# Substitutions in a minibinder for a CheY-like receiver domain

The starting design is an 85-residue helical minibinder that rests three of its helices against a CheY chemotaxis protein, or CheY-like receiver domain, from an unclassified Pseudomonas. Every structure and outcome here is a computed prediction, and none has been checked by experiment.

Target sequence: MHSLNVLIIEEHPAQVLHLHQALNACGVFNVRVAEGVTALAQALKGGWAPDIALVDSRCDRTLVGALLEYPPQMSLIVRGEGRASPLELKARKEGIRVLGTLPLQPATRPLHAMLEHYRQTTPRAPKG

Starting design: MSEKEELLKYAKEFDYEEDVDPYRNAIENAPGNREEVKDSIKQRIKLLEKVIEELKKFGGKDPEIKKFIEKFEEAIEELKKILEQ

Computed backbone of the complex, before any changes:
């Protein structure tokens, strides 16, 4: 129930460090990082599928576009100061669930609350 | 804020115990996730090594930057010890 696959879409090294630490503090250890399109393709190899993508709204549109074209059951958390960001609107138009937004300064408690919301609202029972 | 300024701020605020303690706790309390935790430790080490290389570019002789590098190297050493358990 606590095992989540989380993908960090982030081009800024300090933000990667913050997010990785915050996720680990929340007990999420299956974390992959993509700072560009090549790294994104590599992160998704081997049948690894993200449950959640944490996406910096400042990231290049090509990287974001490539993310949104993968066939996913993933949900997004959008990071940034924008209210109805173009990323959020495009994701919803594509039918991708947006769990919410976070500020660029990552804080563990709001992130943890969104992860618990995902667990409570997302069916995960595989047929046995 | 520039990427350099962001990295220097992260390094200044870096808390060795906050960075390492989640892994110690997870190894002890989440035995079914041990391989996932070890993979995260390996990833963390690589991230910290990249930061050290960037800090050296900013001024490897600067005493403040040397102190930041030493903090990260100590964290890396401890993370490697956890991996060997």
């Amino acid at each position: 129930m606590h095992s989540l696959n989380v993908l960090i879409i982030e081009e800024h090294p300090a933000q990667v460090l913050h997010l990785h630490q915050a996720l680990n503090a929340c007990g999420v250890f299956n974390v992959r990082v993509a700072e560009g399109v090549t790294a994104l393709a590599q992160a998704l190899k081997g049948g690894w599928a993200p449950d959640i993508a944490l996406v910096d709204s400042r990231c290049d549109r090509t990287l974001v576009g490539a993310l949104l074209e993968y066939p996913p059951q993933m949900s997004l958390i959008v990071r940034g100061e924008g209210r109805a960001s173009p990323l959020e609107l495009k994701a919803r138009k594509e039918g991708i669930r947006v769990l919410g937004t976070l500020p660029l300064q990552p804080a563990t408690r709001p992130l943890h609350a969104m992860l618990e919301h995902y667990r409570q609202t997302t069916p995960r029972a595989p047929k046995g | 804020m520039s990427e350099k300024e962001e990295l220097l701020k992260y390094a200044k605020e870096f808390d060795y115990e906050e960075d390492v303690d989640p892994y110690r706790n997870a190894i002890e309390n989440a035995p079914g996730n041990r391989e996932e935790v070890k993979d995260s430790i390996k990833q963390r080490i690589k991230l910290l090594e990249k930061v050290i290389e960037e800090l050296k570019k900013f001024g490897g002789k600067d005493p403040e930057i040397k102190k930041f590098i030493e903090k990260f190297e100590e964290a890396i050493e401890e993370l490697k010890k956890i991996l060997e358990q």

The binder sits mainly along the target helix that runs from P13 to A25. Binder helix 1 covers one end, with E3, E6, L7 and Y10 meeting target residues between H12 and H18. At the other end, P22, Y23 and A26 of binder helix 2 gather around target N24, A25 and F29.

Binder helix 3 spans the site. Its V37 and S40 touch target F29, its Q43, R44 and L47 surround target H20, and its V51 rests on target L17. Each design below is made from, and compared with, the best one so far, called the working design.

## V to K at position 51

Changing V to K at position 51 is predicted to diminish binding greatly. The valine, on binder helix 3, makes a hydrophobic contact with target L17. The lysine finds no lasting partner, and the binder adopts a different pose. A long, charged side chain is probably a poor match for the leucine surface, and the valine stays.

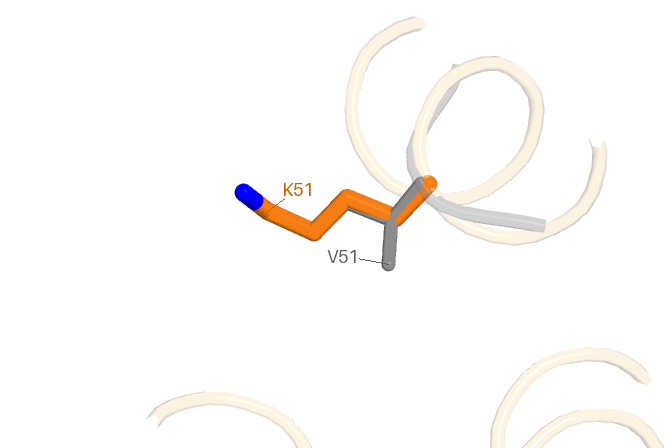
V to K at position 51, with the old binder laid onto the new pose; close-ups show the old side chain in gray, the new in orange and target residues in blue, though none is near enough to draw here. Only one of the repeated predictions is pictured each time, with dashes for its possible hydrogen bonds; the discussion ignores those that don't recur across predictions.

## S to V at position 40

With S to V at position 40, predicted affinity falls sharply. The serine on helix 3 hydrogen-bonds to target N24 while lying against F29. Valine has no hydroxyl for that bond and adds a branch close to the backbone. Either could matter, but this design yields no reliable pose from which to read new contacts.

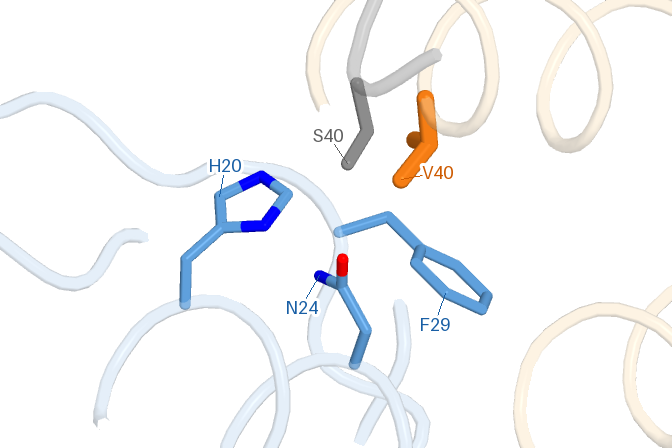
S to V at position 40, beside target H20, N24 and F29.

## E to R at position 3

The design with E to R at position 3 is predicted to bind better. The glutamate, near the start of helix 1, leans on target H12 and P13. Arginine keeps the P13 contact and adds a hydrogen bond to the backbone of target E11. Nearby, binder E6 settles against H12, and binder Y10 takes over from L7 in touching target A14.

Arginine offers reach and hydrogen-bond donors, and its positive charge may also suit a stretch of target containing E10 and E11. R3 joins the working design.

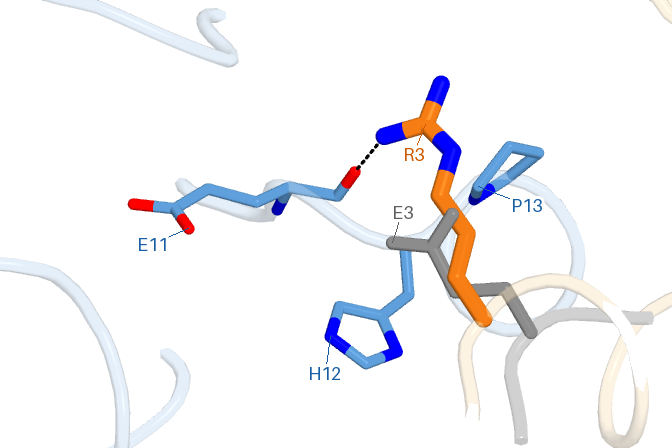
E to R at position 3, with target E11, H12 and P13.

## L to M at position 7

Swapping L to M at position 7 comes out behind in the prediction. The leucine on helix 1 now only grazes target A14, whereas methionine reaches P13. Binder L48 and V51 pick up contacts too, but E6 no longer lies against target H12. That loss, or the cost of ordering a flexible methionine, may outweigh the additions.

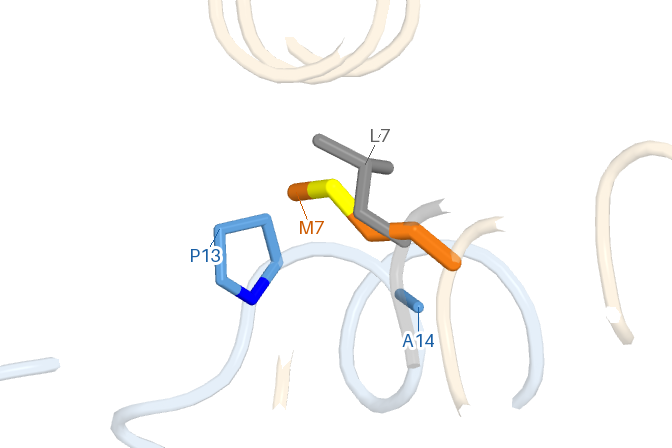
L to M at position 7, near target P13 and A14.

## Y to F at position 10 and R to A at position 44

Together, Y to F at position 10 and R to A at position 44 are predicted to destabilize the complex. On helix 1, phenylalanine keeps the tyrosine's contacts with target A14 and L17 and adds H18.

The change on helix 3 is more drastic. R44 lies along target L17 and H20, hydrogen-bonding to H20 and to the L17 backbone, and alanine hardly reaches either. Binder E6 also loses its hold on target H12, although R3 gains a bond there. Removing R44 is a plausible cause, but this pair cannot separate the two effects.

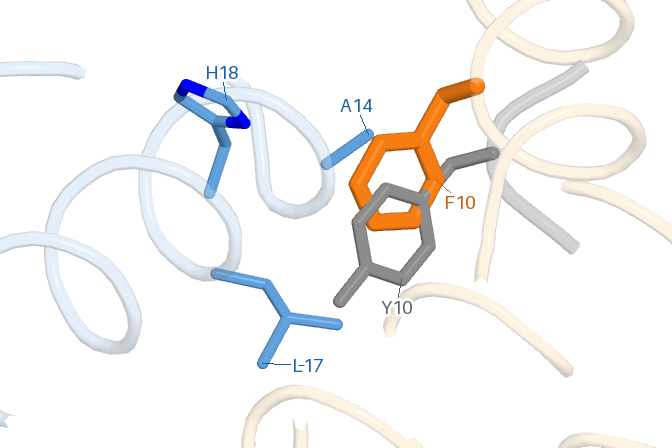
Y to F at position 10, with target A14, L17 and H18.

## A to Y at position 26 and V to Y at position 51

Predicted affinity falls with A to Y at position 26 plus V to Y at position 51. Both rings keep the old contacts and extend them: position 26 on helix 2 adds target N24 to F29, and position 51 on helix 3 adds A14 to L17. Binder R44, meanwhile, stops resting against L17. The extra bulk may disturb the existing fit, though neither tyrosine can be singled out.

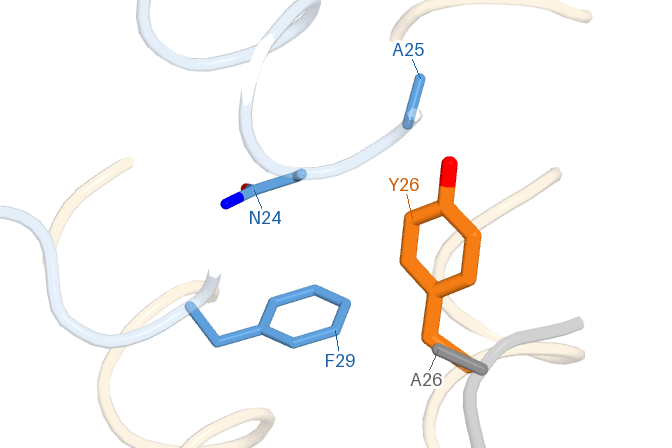
A to Y at position 26, beside target N24, A25 and F29.

## R to Y at position 3

The R to Y substitution at position 3 is predicted to bind much worse. Tyrosine still touches target P13 but drops the hydrogen bond to the E11 backbone. A salt bridge between binder K50 and target E35 also disappears. Glutamate, arginine and tyrosine all reach P13, so arginine's advantage probably lies in its charge or hydrogen bonding.

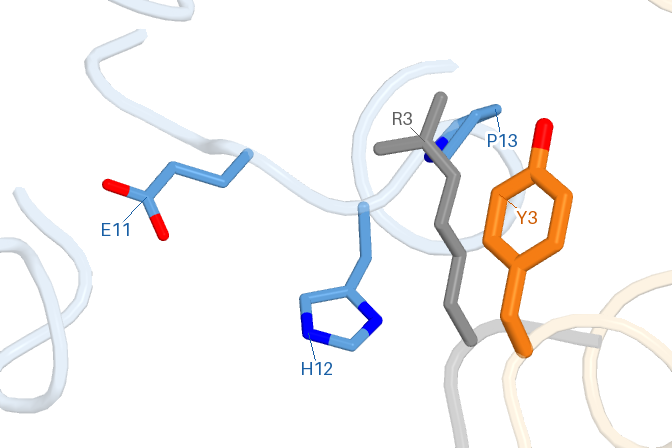
R to Y at position 3, next to target E11, H12 and P13.

## Y to F at position 10 and A to E at position 30

Pairing Y to F at position 10 with A to E at position 30 comes out far behind in the prediction. Phenylalanine again adds target H18 to A14 and L17, and binder E6 again loses its hydrogen bond and packing with target H12. Position 30 lies in a binder loop and has no persistent target contact as either residue. The contacts do not readily explain so large a drop.

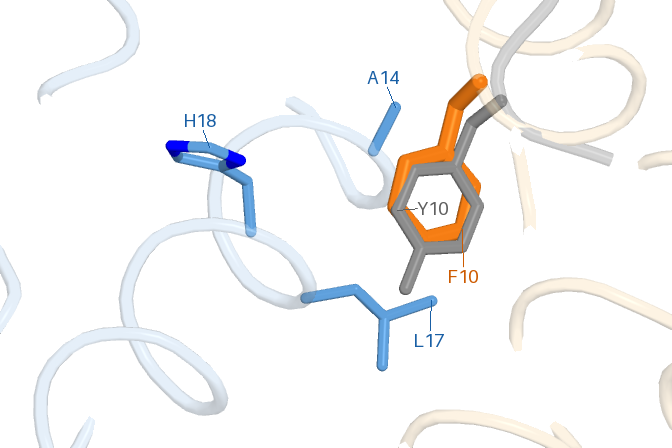
Y to F at position 10, shown against target A14, L17 and H18.

## Y to H at position 23 and Q to L at position 43

A design carrying Y to H at position 23 and Q to L at position 43 is predicted to bind worse. On helix 2, histidine preserves the tyrosine's hydrogen bond to target N24 and its packing with N24 and F29.

On helix 3, leucine touches target H20, V31 and V33 but cannot make the glutamine's hydrogen bonds to H20 and the V31 backbone. Trading those bonds for nonpolar contact may be the cost, although the smaller ring at position 23 could contribute.

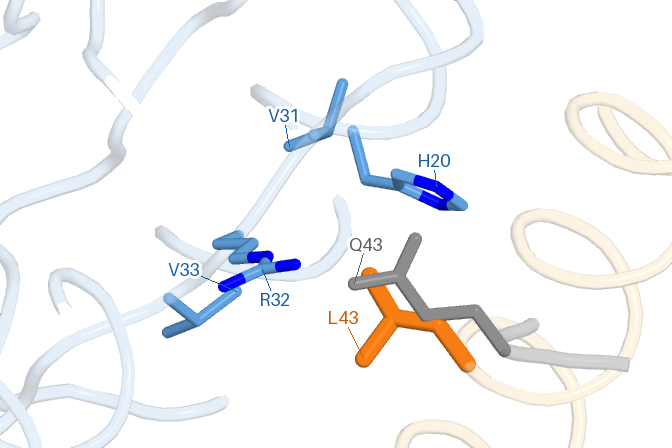
Q to L at position 43, with target H20, V31, R32 and V33.

## N to R at position 33 and A to L at position 75

Combining N to R at position 33 with A to L at position 75 is predicted to boost binding. The asparagine, in the loop before helix 3, only brushes target H2 and F29. Arginine lies against F29 and hydrogen-bonds to the backbone of target G27, a good use of its long stem and polar tip. Some helix 1 contacts go, including a salt bridge from binder E6 to target R58.

Position 75, on helix 4, holds no stable contact with the target before or after, though leucine could affect the binder's own packing. R33 is the more visible explanation, but neither substitution is tested alone. Both enter the working design alongside R3.

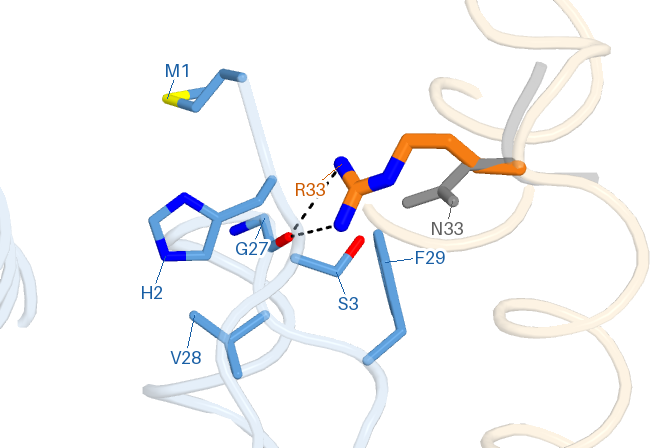
N to R at position 33, with target residues including H2, G27 and F29.

## R to A at position 44

On its own, R to A at position 44 is predicted to diminish binding. In the working design, this arginine touches target L17, H20 and Q21 and hydrogen-bonds to H20 and the L17 backbone. Alanine scarcely reaches any of them. Binder Y10 also shifts from L17 toward target A14 and Q15, and the backbone of binder E18 loses its bond to Q21. R44 thus appears both to grip the target helix and to help hold neighboring contacts in place.

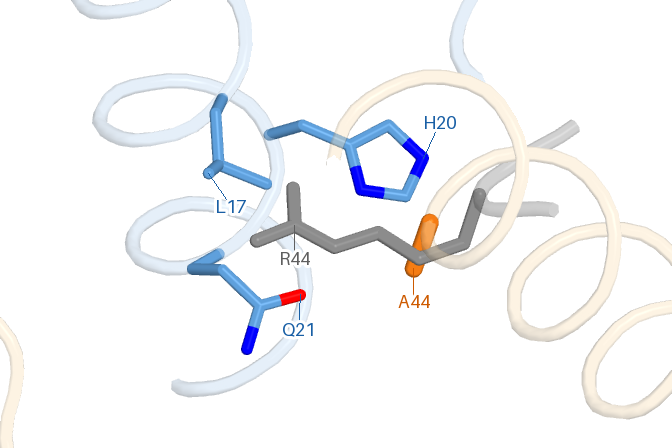
R to A at position 44, facing target L17, H20 and Q21.

## Y to F at position 10 and R to A at position 44, revisited

Applied to the updated working design, Y to F at position 10 with R to A at position 44 comes out behind in the prediction. Phenylalanine adds target A14 to the tyrosine's L17 and H18, while alanine gives up the arginine's hydrogen bonds. Binder F14 and D19 find contacts with target L17 and Q21, apparently without making up the difference. Once more, the bond from binder E6 to target H12 is absent.

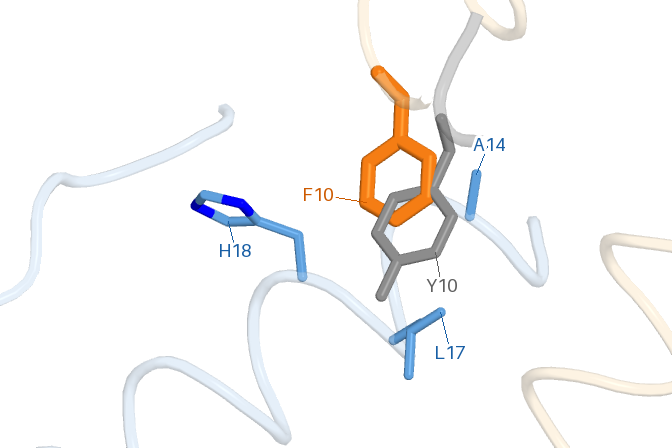
Y to F at position 10, alongside target A14, L17 and H18.

## D to N at position 19

Predicted affinity falls after a change of D to N at position 19. The aspartate on helix 2 makes only glancing contact with target Q21, whereas asparagine hydrogen-bonds to it. Binder Y10 and E18 also form new bonds to Q21, while the one from the E18 backbone is lost. The rearranged network may be less favorable, or the negative charge may matter; the contacts leave this open.

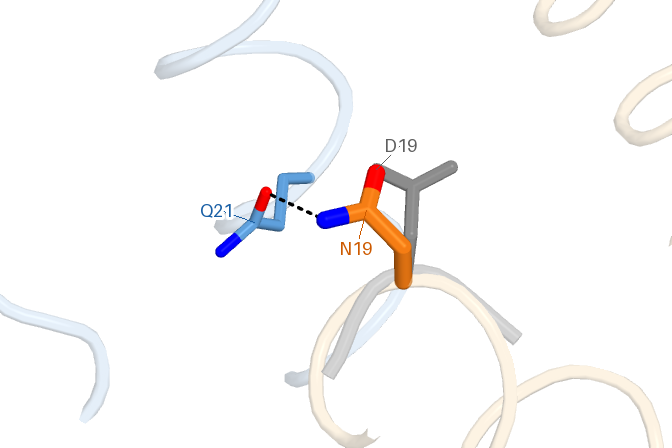
D to N at position 19, beside target Q21.

## V to A at position 37

Trimming V to A at position 37 leaves predicted binding about the same. Both side chains on helix 3 touch target F29, and neighboring binder E36 shifts from target N30 to F29. The valine's extra methyl groups seem dispensable here, but with no clear gain the working design keeps them.

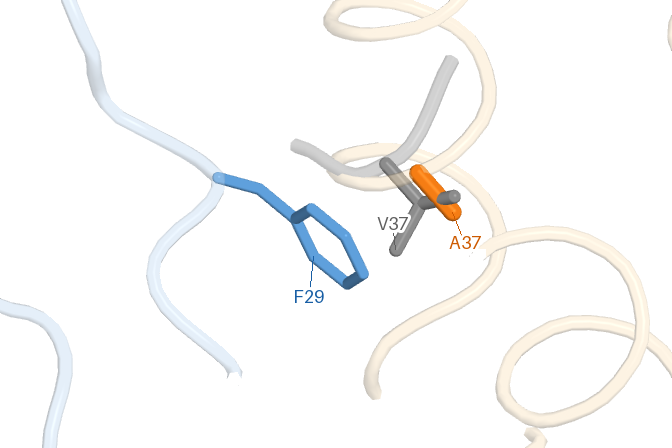
V to A at position 37, against target F29.

## S to F at position 40

The S to F substitution at position 40 is predicted to destabilize the complex severely. The ring touches target H20, N24, F29 and V31, but the serine's hydrogen bond to N24 is gone. Binder P22 also loses target N24 and A25, suggesting that the ring pushes helix 2 away. Since valine fares badly too, this position seems to need a small, polar side chain.

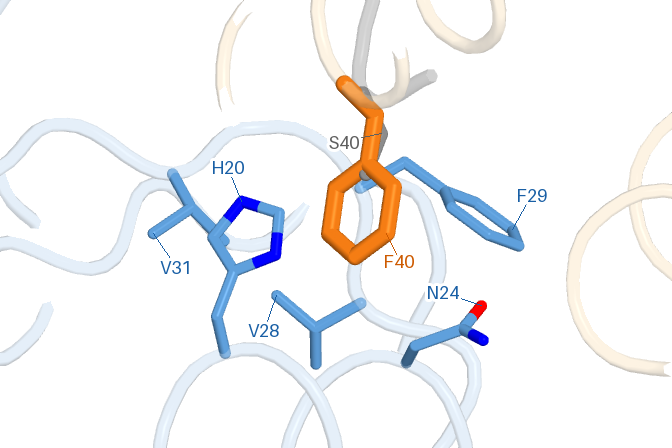
S to F at position 40, among target H20, N24, V28, F29 and V31.

## V to I at position 37 and R to A at position 44

With V to I at position 37 and R to A at position 44, the design is predicted to bind far worse. Isoleucine touches target F29 just as valine does, while alanine again forfeits the bonds to H20 and the L17 backbone. The drop exceeds that for the alanine alone, hinting that extra bulk at position 37 adds a cost in this setting, though its contacts do not show why.

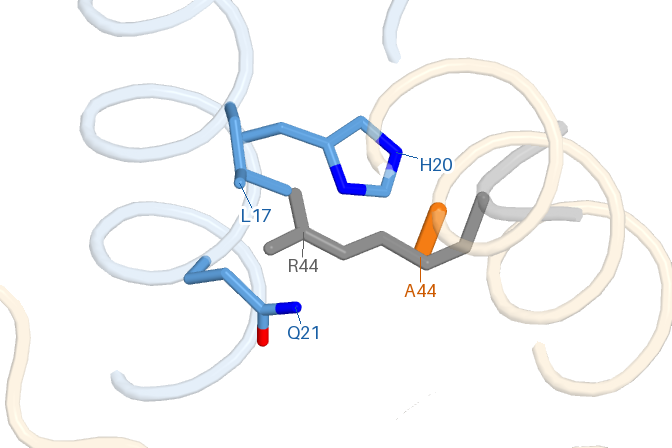
R to A at position 44, with target L17, H20 and Q21.

## Y to Q at position 23 and K to Y at position 50

Introducing Y to Q at position 23 and K to Y at position 50 is predicted to diminish binding. Glutamine keeps a hydrogen bond to target N24 and adds one to Q21, but loses the ring's packing with N24 and F29. On helix 3, tyrosine exchanges the lysine's salt bridge to target E35 for contact with P13. Either loss could account for the result.

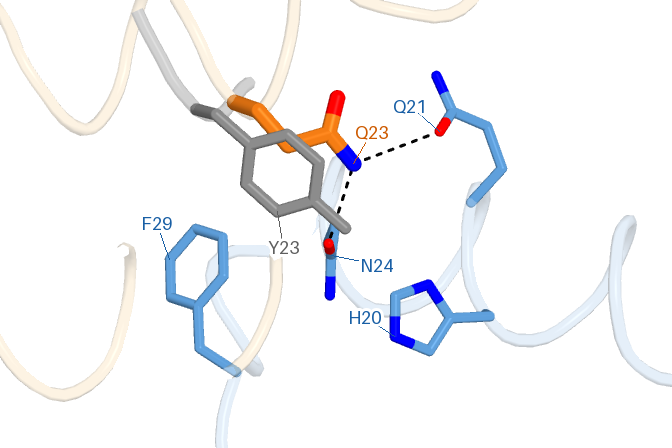
Y to Q at position 23, near target H20, Q21, N24 and F29.

## E to H at position 36 and R to Y at position 44

Predicted affinity falls steeply with E to H at position 36 and R to Y at position 44, both on helix 3. Histidine only skims target N30, where the glutamate rests. Tyrosine covers target L17 and H20 but makes neither of the arginine's hydrogen bonds, and binder R33 loses its bond to G27. Bulk alone may be unable to replace R44, although position 36 could share the blame.

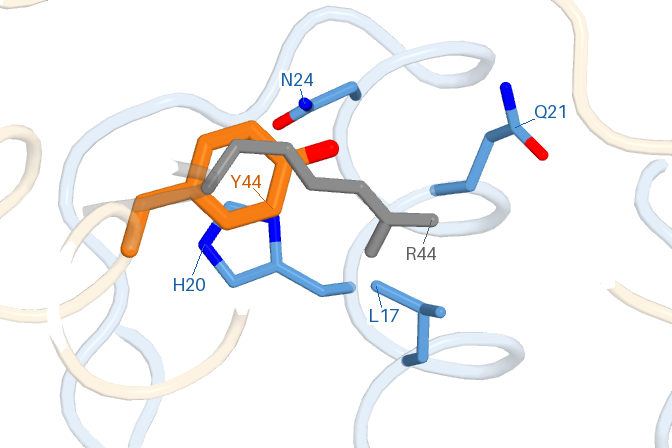
R to Y at position 44, beside target L17, H20, Q21 and N24.

## The final design

The best design overall carries E to R at position 3, N to R at position 33 and A to L at position 75. It is predicted to bind better than the start, and its interface is modelled with confidence.

Final design: MSRKEELLKYAKEFDYEEDVDPYRNAIENAPGRREEVKDSIKQRIKLLEKVIEELKKFGGKDPEIKKFIEKFEELIEELKKILEQ

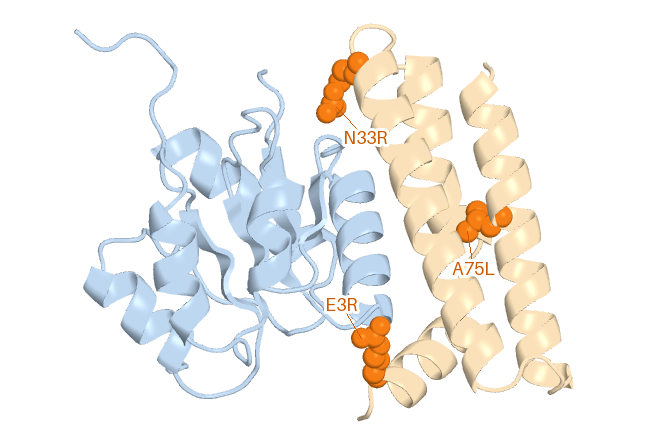
The whole final complex, with the target in pale blue, the binder in pale orange and the changed side chains R3, R33 and L75 as orange spheres.

## What this target wants from a binder

At the center of the site, the predictions favor hydrogen-bonding side chains on binder helix 3. The clearest cases are a small serine at position 40, next to target N24 and F29, and an arginine at 44, reaching H20 and the L17 backbone. Paired substitutions give weaker support for keeping binder Q43 against target H20 and V31, Y23 against N24 and F29, and K50 opposite E35.

At the edges, they favor arginine at position 3, near target E11 and P13, although its backbone bond does not persist in the final model. They also favor arginine at 33, by target G27 and F29, tested only together with leucine at 75. Target L17 appears to suit a compact hydrophobic partner such as binder V51, while position 37 accepts valine or alanine. Tyrosine remains the safer choice at position 10, though phenylalanine is never tried alone.

The predictions argue against nonpolar bulk at position 40, lysine at 51 and removing the arginine at 44. They also give no reward for methionine at 7 or asparagine at 19, despite the new contacts each makes. On this surface, they favor additions that leave the central hydrogen bonds intact.